Biochemist: Our target comes from Cell division control protein 24 of Saccharomyces cerevisiae.

Target sequence: GPLGSILFRISYNNNSNNTSSSEIFTLLVEKVWNFDDLIMAINSKISNTHNNNISPITKIKYQDEDGDFVVLGSDEDWNVAKEMLAENNEKFLNIRLY

Starting minibinder, 82 residues: SDAIIEFARILEEKAPVSTADRITEALIRLFEQKHPHVDRIAEELSRIARQGASLGEMELWARALEEAARTGDSERLRRVLN

The predicted pose of the binder on its target:
Amino acid sequence: GPLGSILFRISYNNNSNNTSSSEIFTLLVEKVWNFDDLIMAINSKISNTHNNNISPITKIKYQDEDGDFVVLGSDEDWNVAKEMLAENNEKFLNIRLY
Amino acid sequence: SDAIIEFARILEEKAPVSTADRITEALIRLFEQKHPHVDRIAEELSRIARQGASLGEMELWARALEEAARTGDSERLRRVLN
């Protein structure tokens, strides 16, 4: 149900490429998912959403409460992100793909 | 908010991917802007979507929400909800 879900707002890191990096995708994820589940869901969303101009993902970051992007690369990183969201009573997480 | 999450789940079932993303993003933007009725809007649109909404109707929702988020003008959104 919605109590166990988080909405990812996903954008690409703009490394001076003027591509579709300004686009934001949304992705519903479940708090019970592990990091591998997140990766599979993100890749599936990319395949379903737009053309195949997008490079393979090498790194994922999330935006913390200070506005800084922090690496999301493990189950432990995912748990830290979820704790941050819970402490701030938030269900939306800004994700940047590299 | 829980209302936006629930509506996003309904849109995953009922709308094309791009339309669902546009609607969901616009609602999140309105939420971040502290729009006073965002949860009620999400609940009402969820109700309509469950009863059956055409793709044309959902496109109108996307445009109305995007306009409200971009400009603060909710007139088109008000018309869509009535």

What is the site like?

Structural biologist: The binder's first two helices lie against target strands bearing hydrophobic Leu7, Leu28 and Phe92, with charged target residues such as Arg9, Glu30, Lys45 and Lys91 nearby. All structures and outcomes here are computational predictions, judged at the interface, rather than measurements. Each candidate is made from and compared with the reference, the best design so far.

Biochemist: Binder Phe31, in helix 2, rests on target Phe92. Would Phe31→Tyr make a stronger or a weaker candidate?

Structural biologist: Neither; it is predicted to be equivalent. Tyrosine keeps that contact and hydrogen-bonds to target Glu90, perhaps gaining little over bonding to water. The reference stays.

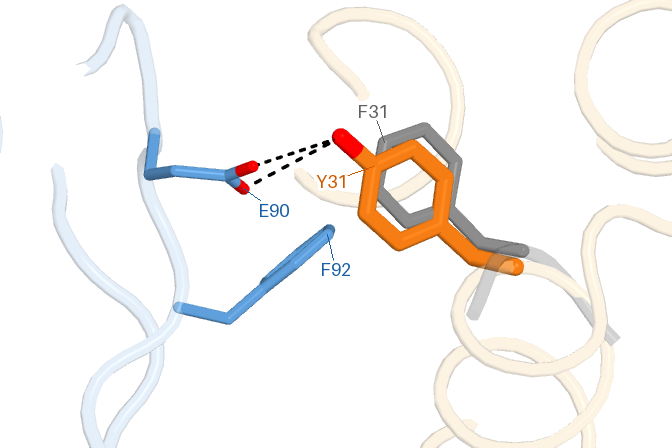
Phe31→Tyr beside target Glu90 and Phe92, with the old side chain gray, the new one orange and target residues blue. The close-ups each come from a single predicted structure, whose polar contacts are dashed; a bond that most other predictions lack is treated as absent in the text.

Biochemist: Binder Ala8, in helix 1, meets target Leu7 and Leu28. Does Ala8→Leu, with Phe31→Ile beside target Phe92, make a better binder?

Structural biologist: No, a far worse one in the prediction. The binder cannot be placed reliably, so its new contacts are unknown. Leucine may overfill alanine's space, but either edit could be responsible.

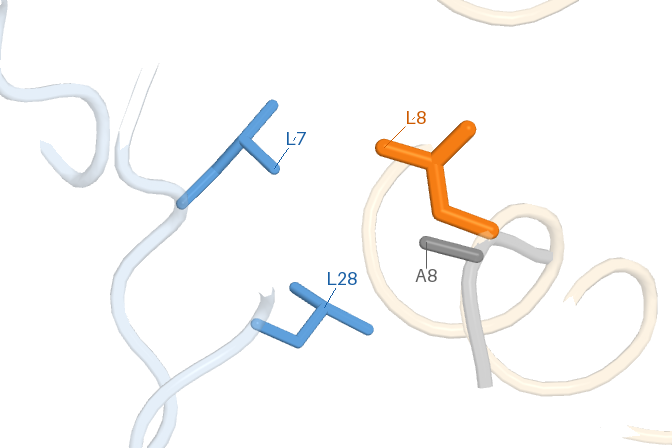
Ala8→Leu with target Leu7 and Leu28.

Biochemist: In helix 1, binder Ile5 touches target Pro2, Leu7, Leu28 and Lys91. Could Ile5→Thr weaken the interaction?

Structural biologist: Yes, it is predicted to. Threonine retains only target Leu7, suggesting that a smaller, polar side chain covers this largely nonpolar patch poorly.

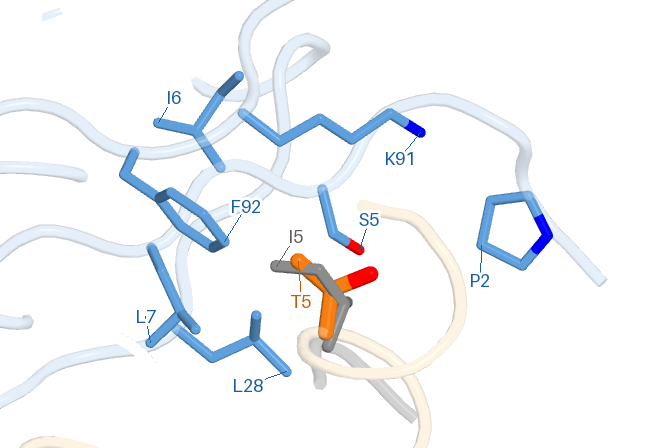
Ile5→Thr with target residues including Pro2, Leu7, Leu28 and Lys91.

Biochemist: Binder Ile28, in helix 2, touches target Arg9 and shares target Phe92 with binder Phe31. Would Ile28→Val plus Phe31→Trp be stronger or weaker?

Structural biologist: Neither; modelled binding is similar. Both replacements keep their partners, so this corner seems to tolerate some reshaping. The starting design remains the reference.

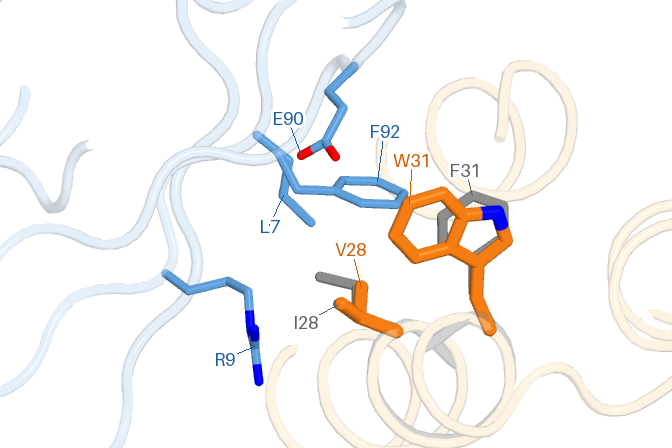
Ile28→Val and Phe31→Trp with target Leu7, Arg9, Glu90 and Phe92.

Biochemist: In the binder's helix 2, Ser18 has no lasting target contact, while Glu25 forms a salt bridge with target Arg9 and touches target Ile24. Do Ser18→Arg and Glu25→Asp improve the binder?

Structural biologist: Yes, the prediction improves, and both enter the reference. Asp25 keeps the same partners, Arg18 finds no steady one, and binder Asp21 gains a hydrogen bond to target Thr26's backbone. The shorter acid may draw the helix closer, though neither edit is isolated.

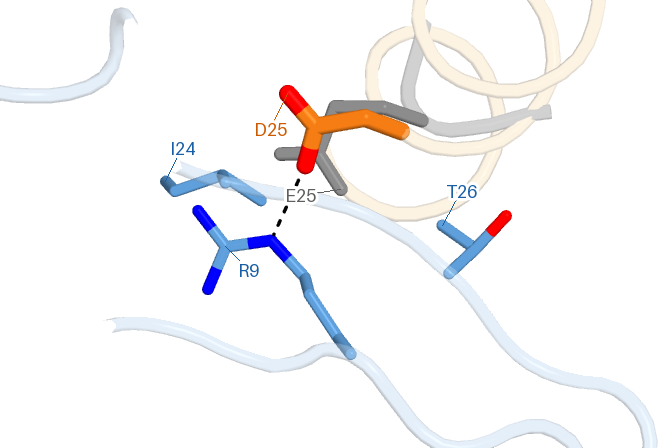
Glu25→Asp with target Arg9, Ile24 and Thr26.

Biochemist: Binder Ile5 now touches target Pro2, Ser5, Leu7, Lys91 and Phe92. Binder Asp21 meets target Phe25, hydrogen-bonds to Thr26 and pairs with Lys45. Could Ile5→Val with Asp21→Ile weaken the interaction?

Structural biologist: Yes, the predicted loss is large. Valine keeps only target Pro2 and Lys91, and isoleucine only target Phe25. Reduced packing and the missing polar bonds may both contribute.

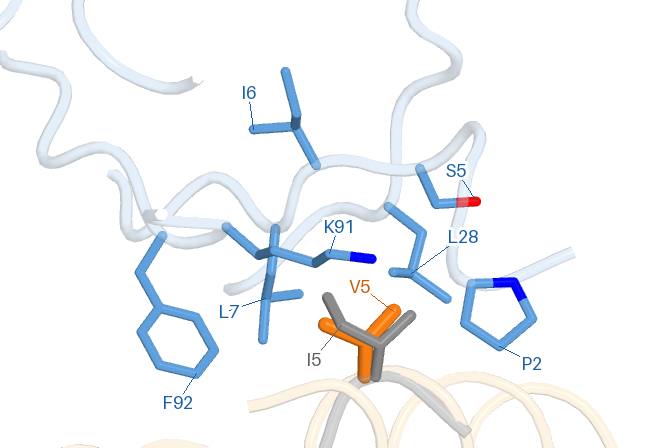
Ile5→Val with target residues including Pro2, Leu7, Lys91 and Phe92.

Biochemist: Take binder Ile5 on that same patch, and Phe31 on target Phe92. Would Ile5→Met plus Phe31→Ile be stronger or weaker?

Structural biologist: Weaker, the model suggests. Methionine trades target Phe92 for Ile6, while binder Ile31 still reaches target Phe92. Losing a branched shape at one position or an aromatic face at the other might loosen the fit.

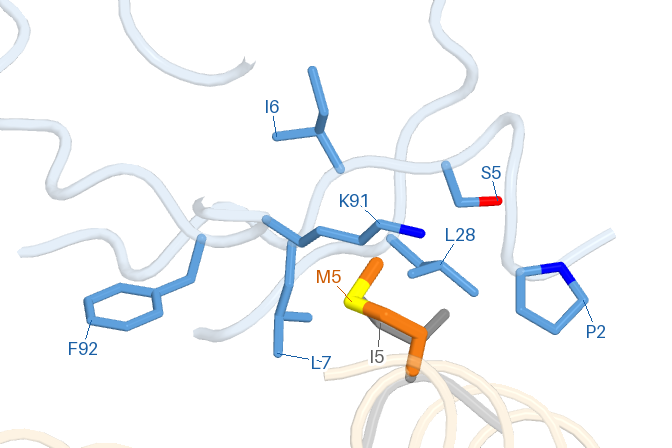
Ile5→Met with target residues including Ile6, Leu7 and Phe92.

Biochemist: Binder Asp21 bonds to target Thr26 and Lys45, and binder Ile28 now touches target Leu7, Arg9 and Phe92. Do Asp21→Asn and Ile28→Val make a better binder?

Structural biologist: No, it is predicted to be much worse. Asparagine preserves the hydrogen bonds to target Thr26 but, being neutral, loses the salt bridge. Binder Val28 and Ala8 both lose target Leu7. Valine's tolerance in the earlier pair points toward the missing charge, without proving it.

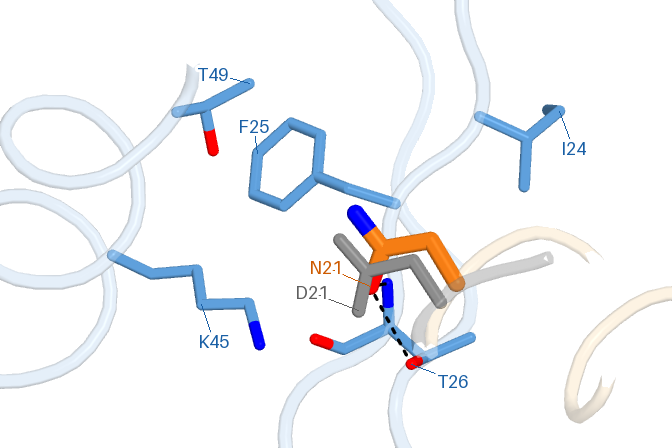
Asp21→Asn with target residues including Phe25, Thr26 and Lys45.

Biochemist: Ser1, in the loop at the binder's tip, leans on target Phe92. Could Ser1→Ile weaken binding?

Structural biologist: Yes, that is the expectation. Isoleucine adds target Lys91, but binder Ile4 loses target Phe92, Ala8 loses target Leu7, and Asp21 loses its bond to target Thr26's backbone. The bulkier tip may shift the whole binder.

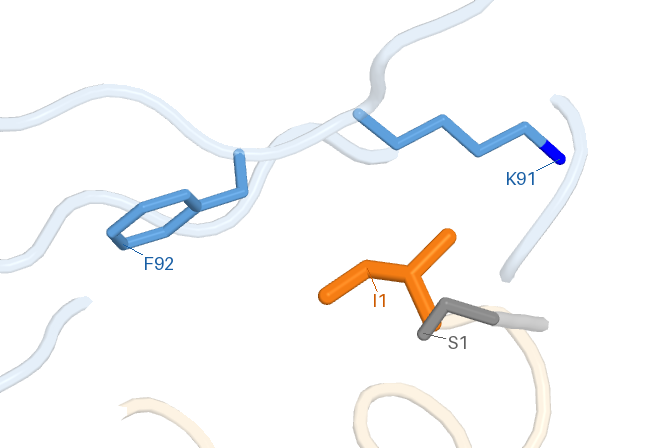
Ser1→Ile with target Lys91 and Phe92.

Biochemist: The binder's own Arg9, in helix 1, hydrogen-bonds to target Ser5, touches Leu28 and pairs with Glu30. Binder Arg29, in helix 2, sits near the similarly charged target Arg9. Would Arg9→Leu with Arg29→Ile be stronger or weaker?

Structural biologist: Far weaker, by prediction. Binder Leu9 keeps only target Leu28, Ile29 just grazes target Arg9, and Ala8 loses target Leu7. The lost polar bonds probably outweigh any relief from repulsion, though the edits are not separated.

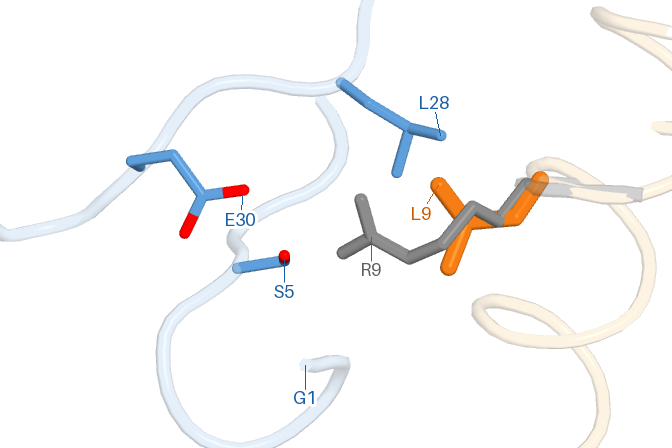
Arg9→Leu with target Gly1, Ser5, Leu28 and Glu30.

Biochemist: Binder Ile5 covers the patch around target Leu7, and Glu12, further along helix 1, brushes target Leu28. Do Ile5→Leu and Glu12→Met improve matters?

Structural biologist: No, computed binding is worse. Leucine exchanges target Pro2 for Leu28, and methionine lies against target Leu27 and Leu28. However, binder Arg9 loses its salt bridge to target Glu30, which the added packing may not repay.

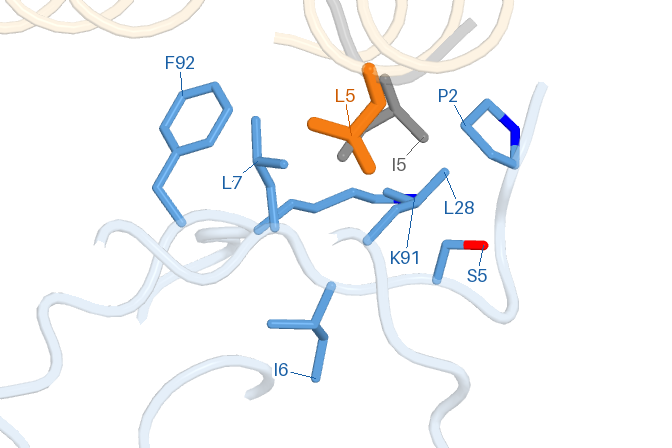
Ile5→Leu with target residues including Pro2, Leu7 and Leu28.

Biochemist: Binder Asp2, in helix 1, touches target Pro2 and pairs with Lys91, both also partners of binder Ile5. Could Asp2→Tyr with Ile5→Met weaken the interaction?

Structural biologist: Yes, sharply in the model. Tyrosine meets target Pro2 and Leu3 but cannot form the salt bridge. Methionine gains target Ile6 and Leu28 and loses Pro2, which binder Glu6 now touches. The new packing seems unable to offset the lost charge pair or altered fit.

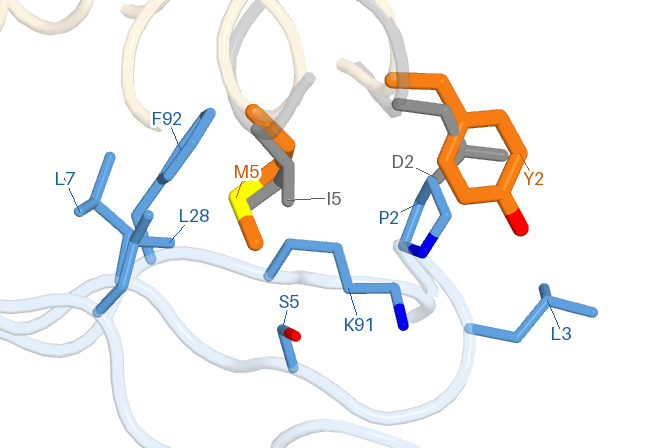
Asp2→Tyr and Ile5→Met with target residues including Pro2, Leu3, Leu7 and Lys91.

Biochemist: Binder Val17, in helix 2, only skims target Lys45 and Thr49. Would Val17→Glu be stronger or weaker?

Structural biologist: Neither; the prediction is about level, so the reference stays. Glutamate forms a salt bridge with target Lys45, and binder Arg29 is no longer close to target Arg9. Perhaps the new bridge adds little because binder Asp21 already pairs with that lysine.

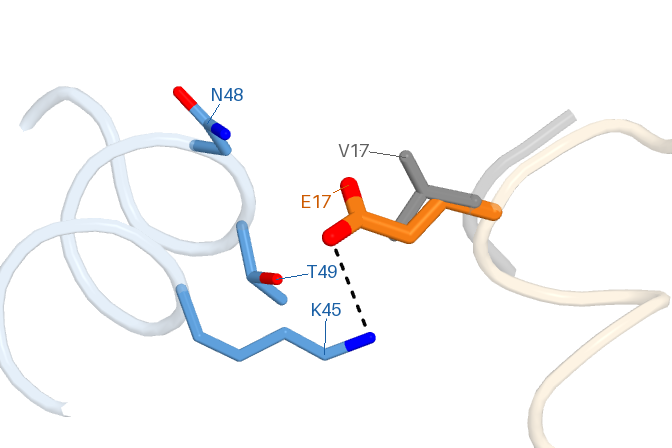
Val17→Glu with target Lys45, Asn48 and Thr49.

Biochemist: Binder Ile28 sits against target Leu7, Arg9 and Phe92. Does Ile28→Met make a better binder?

Structural biologist: Yes, it is predicted to, and this becomes the reference. The partners are unchanged, so they alone don't explain it. Flexible methionine may settle more comfortably among them.

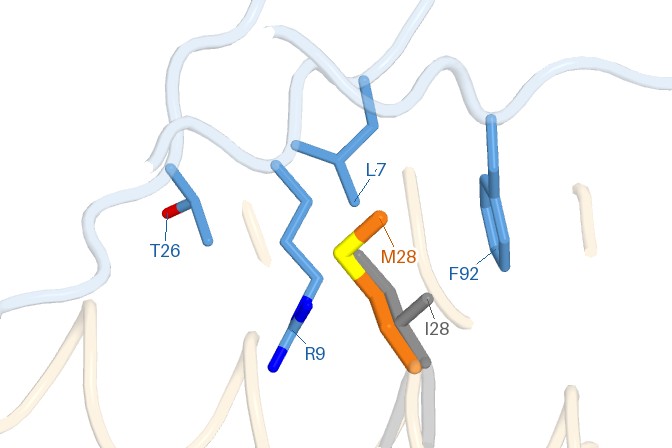
Ile28→Met with target Leu7, Arg9, Thr26 and Phe92.

Biochemist: In helix 2, binder Thr24 touches target Leu7 and Thr26, and binder Phe31 touches target Phe92. Could Thr24→Leu with Phe31→His weaken the interaction?

Structural biologist: Unlikely; they are expected to strengthen it, and both carry forward. Each keeps its partners, and histidine adds a hydrogen bond to target Glu90. Binder Ile5 shifts off target Ser5 onto Ile6, Leu7 and Leu28. Better hydrophobic packing is plausible, since tyrosine's similar bond brings no clear gain, but neither edit can take sole credit.

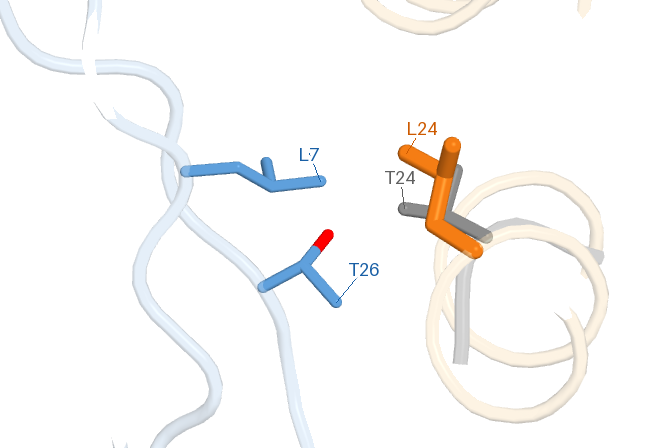
Thr24→Leu with target Leu7 and Thr26.

Biochemist: Binder Ile4, in helix 1, touches target Phe92, while binder Met28 now meets target Leu7, Arg9, Thr26 and Phe92. Would Ile4→Tyr with Met28→Leu be stronger or weaker?

Structural biologist: Neither, as modelled, so they are not kept. Tyrosine hydrogen-bonds to target Glu90 and the backbone of Lys91 and Phe92, but leucine loses target Thr26. Among other shifts, binder Ile5 loses target Phe92 and binder Leu24 loses target Leu7. Gains and losses may cancel.

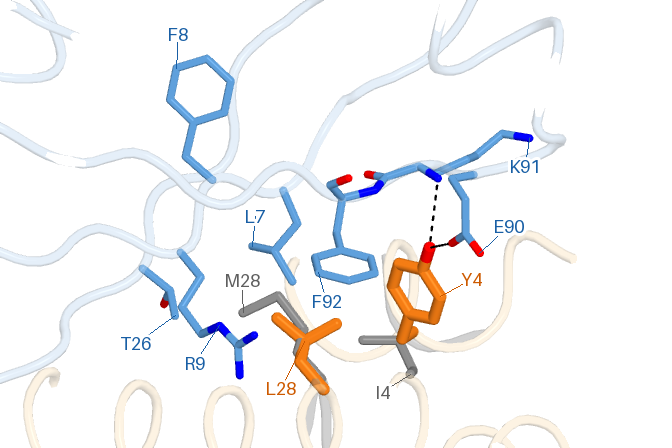
Ile4→Tyr and Met28→Leu with target residues including Thr26, Glu90, Lys91 and Phe92.

Biochemist: Binder Asp2 pairs with target Lys91, while binder Arg18 has no steady partner. Do Asp2→Ala and Arg18→Leu improve the binder?

Structural biologist: No, predicted binding falls. Alanine hardly reaches the lysine, and leucine makes no lasting contact. The lost salt bridge is the simplest explanation, though an indirect effect from position 18 remains possible.

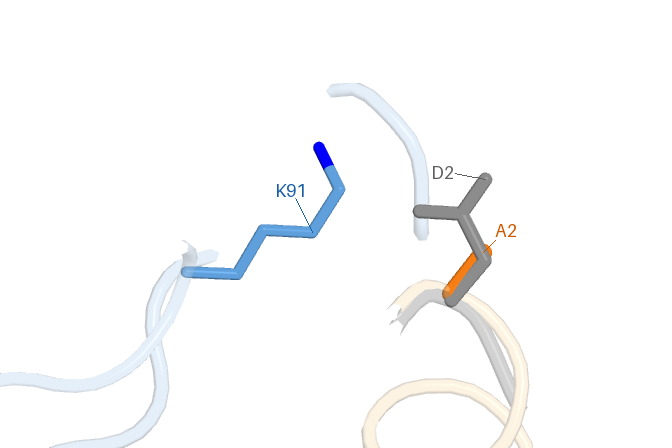
Asp2→Ala with target Lys91.

Biochemist: Binder Ile4 rests on target Phe92, and binder Arg78, in helix 5, has no regular target contact. Could Ile4→Thr with Arg78→Ala weaken binding?

Structural biologist: Unlikely; it is expected to stay similar, and the reference stands. Threonine still touches target Phe92, although binder Ala8 loses target Leu7. Position 4 seems fairly accommodating.

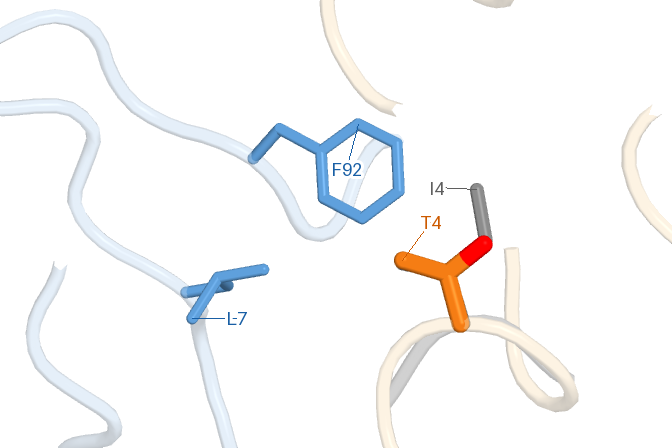
Ile4→Thr with target Leu7 and Phe92.

Biochemist: Which design comes out best overall?

Structural biologist: The one carrying Ser18→Arg, Thr24→Leu, Glu25→Asp, Ile28→Met and Phe31→His. It is predicted to be far better than the start, with a confidently modelled interface.

Its sequence: SDAIIEFARILEEKAPVRTADRILDALMRLHEQKHPHVDRIAEELSRIARQGASLGEMELWARALEEAARTGDSERLRRVLN

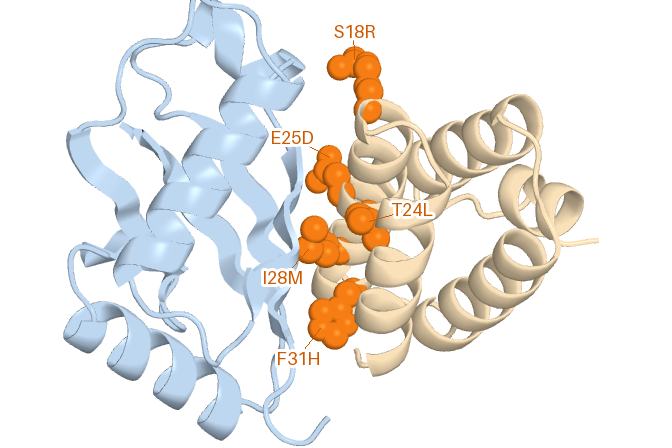
The whole final complex, with the target pale blue, the binder pale orange and side chains that differ from the start as orange spheres.

Biochemist: What does this target want from a binder?

Structural biologist: The predictions favor a well-fitted hydrophobic center over target Leu7, Leu28 and Phe92. On the binder, that means isoleucine at 5, methionine at 28 and, less certainly, small alanine at 8 and leucine at 24. Positions 4 and 31 accept several side chains against target Phe92, though every tolerated one at 31 is aromatic.

Around that center, they favor complementary charges: binder Asp2 with target Lys91, binder Arg9 with target Glu30, binder Asp21 with target Lys45, and binder Asp25 with target Arg9. Asp21 also supplies hydrogen bonds to target Thr26.

They disfavor threonine at binder position 5 and bulky isoleucine at 1. Paired edits also caution against other replacements for Ile5, enlarging Ala8, or removing the charges at 2, 9 and 21. Above all, they favor keeping those salt bridges over trading them for extra hydrophobic contact.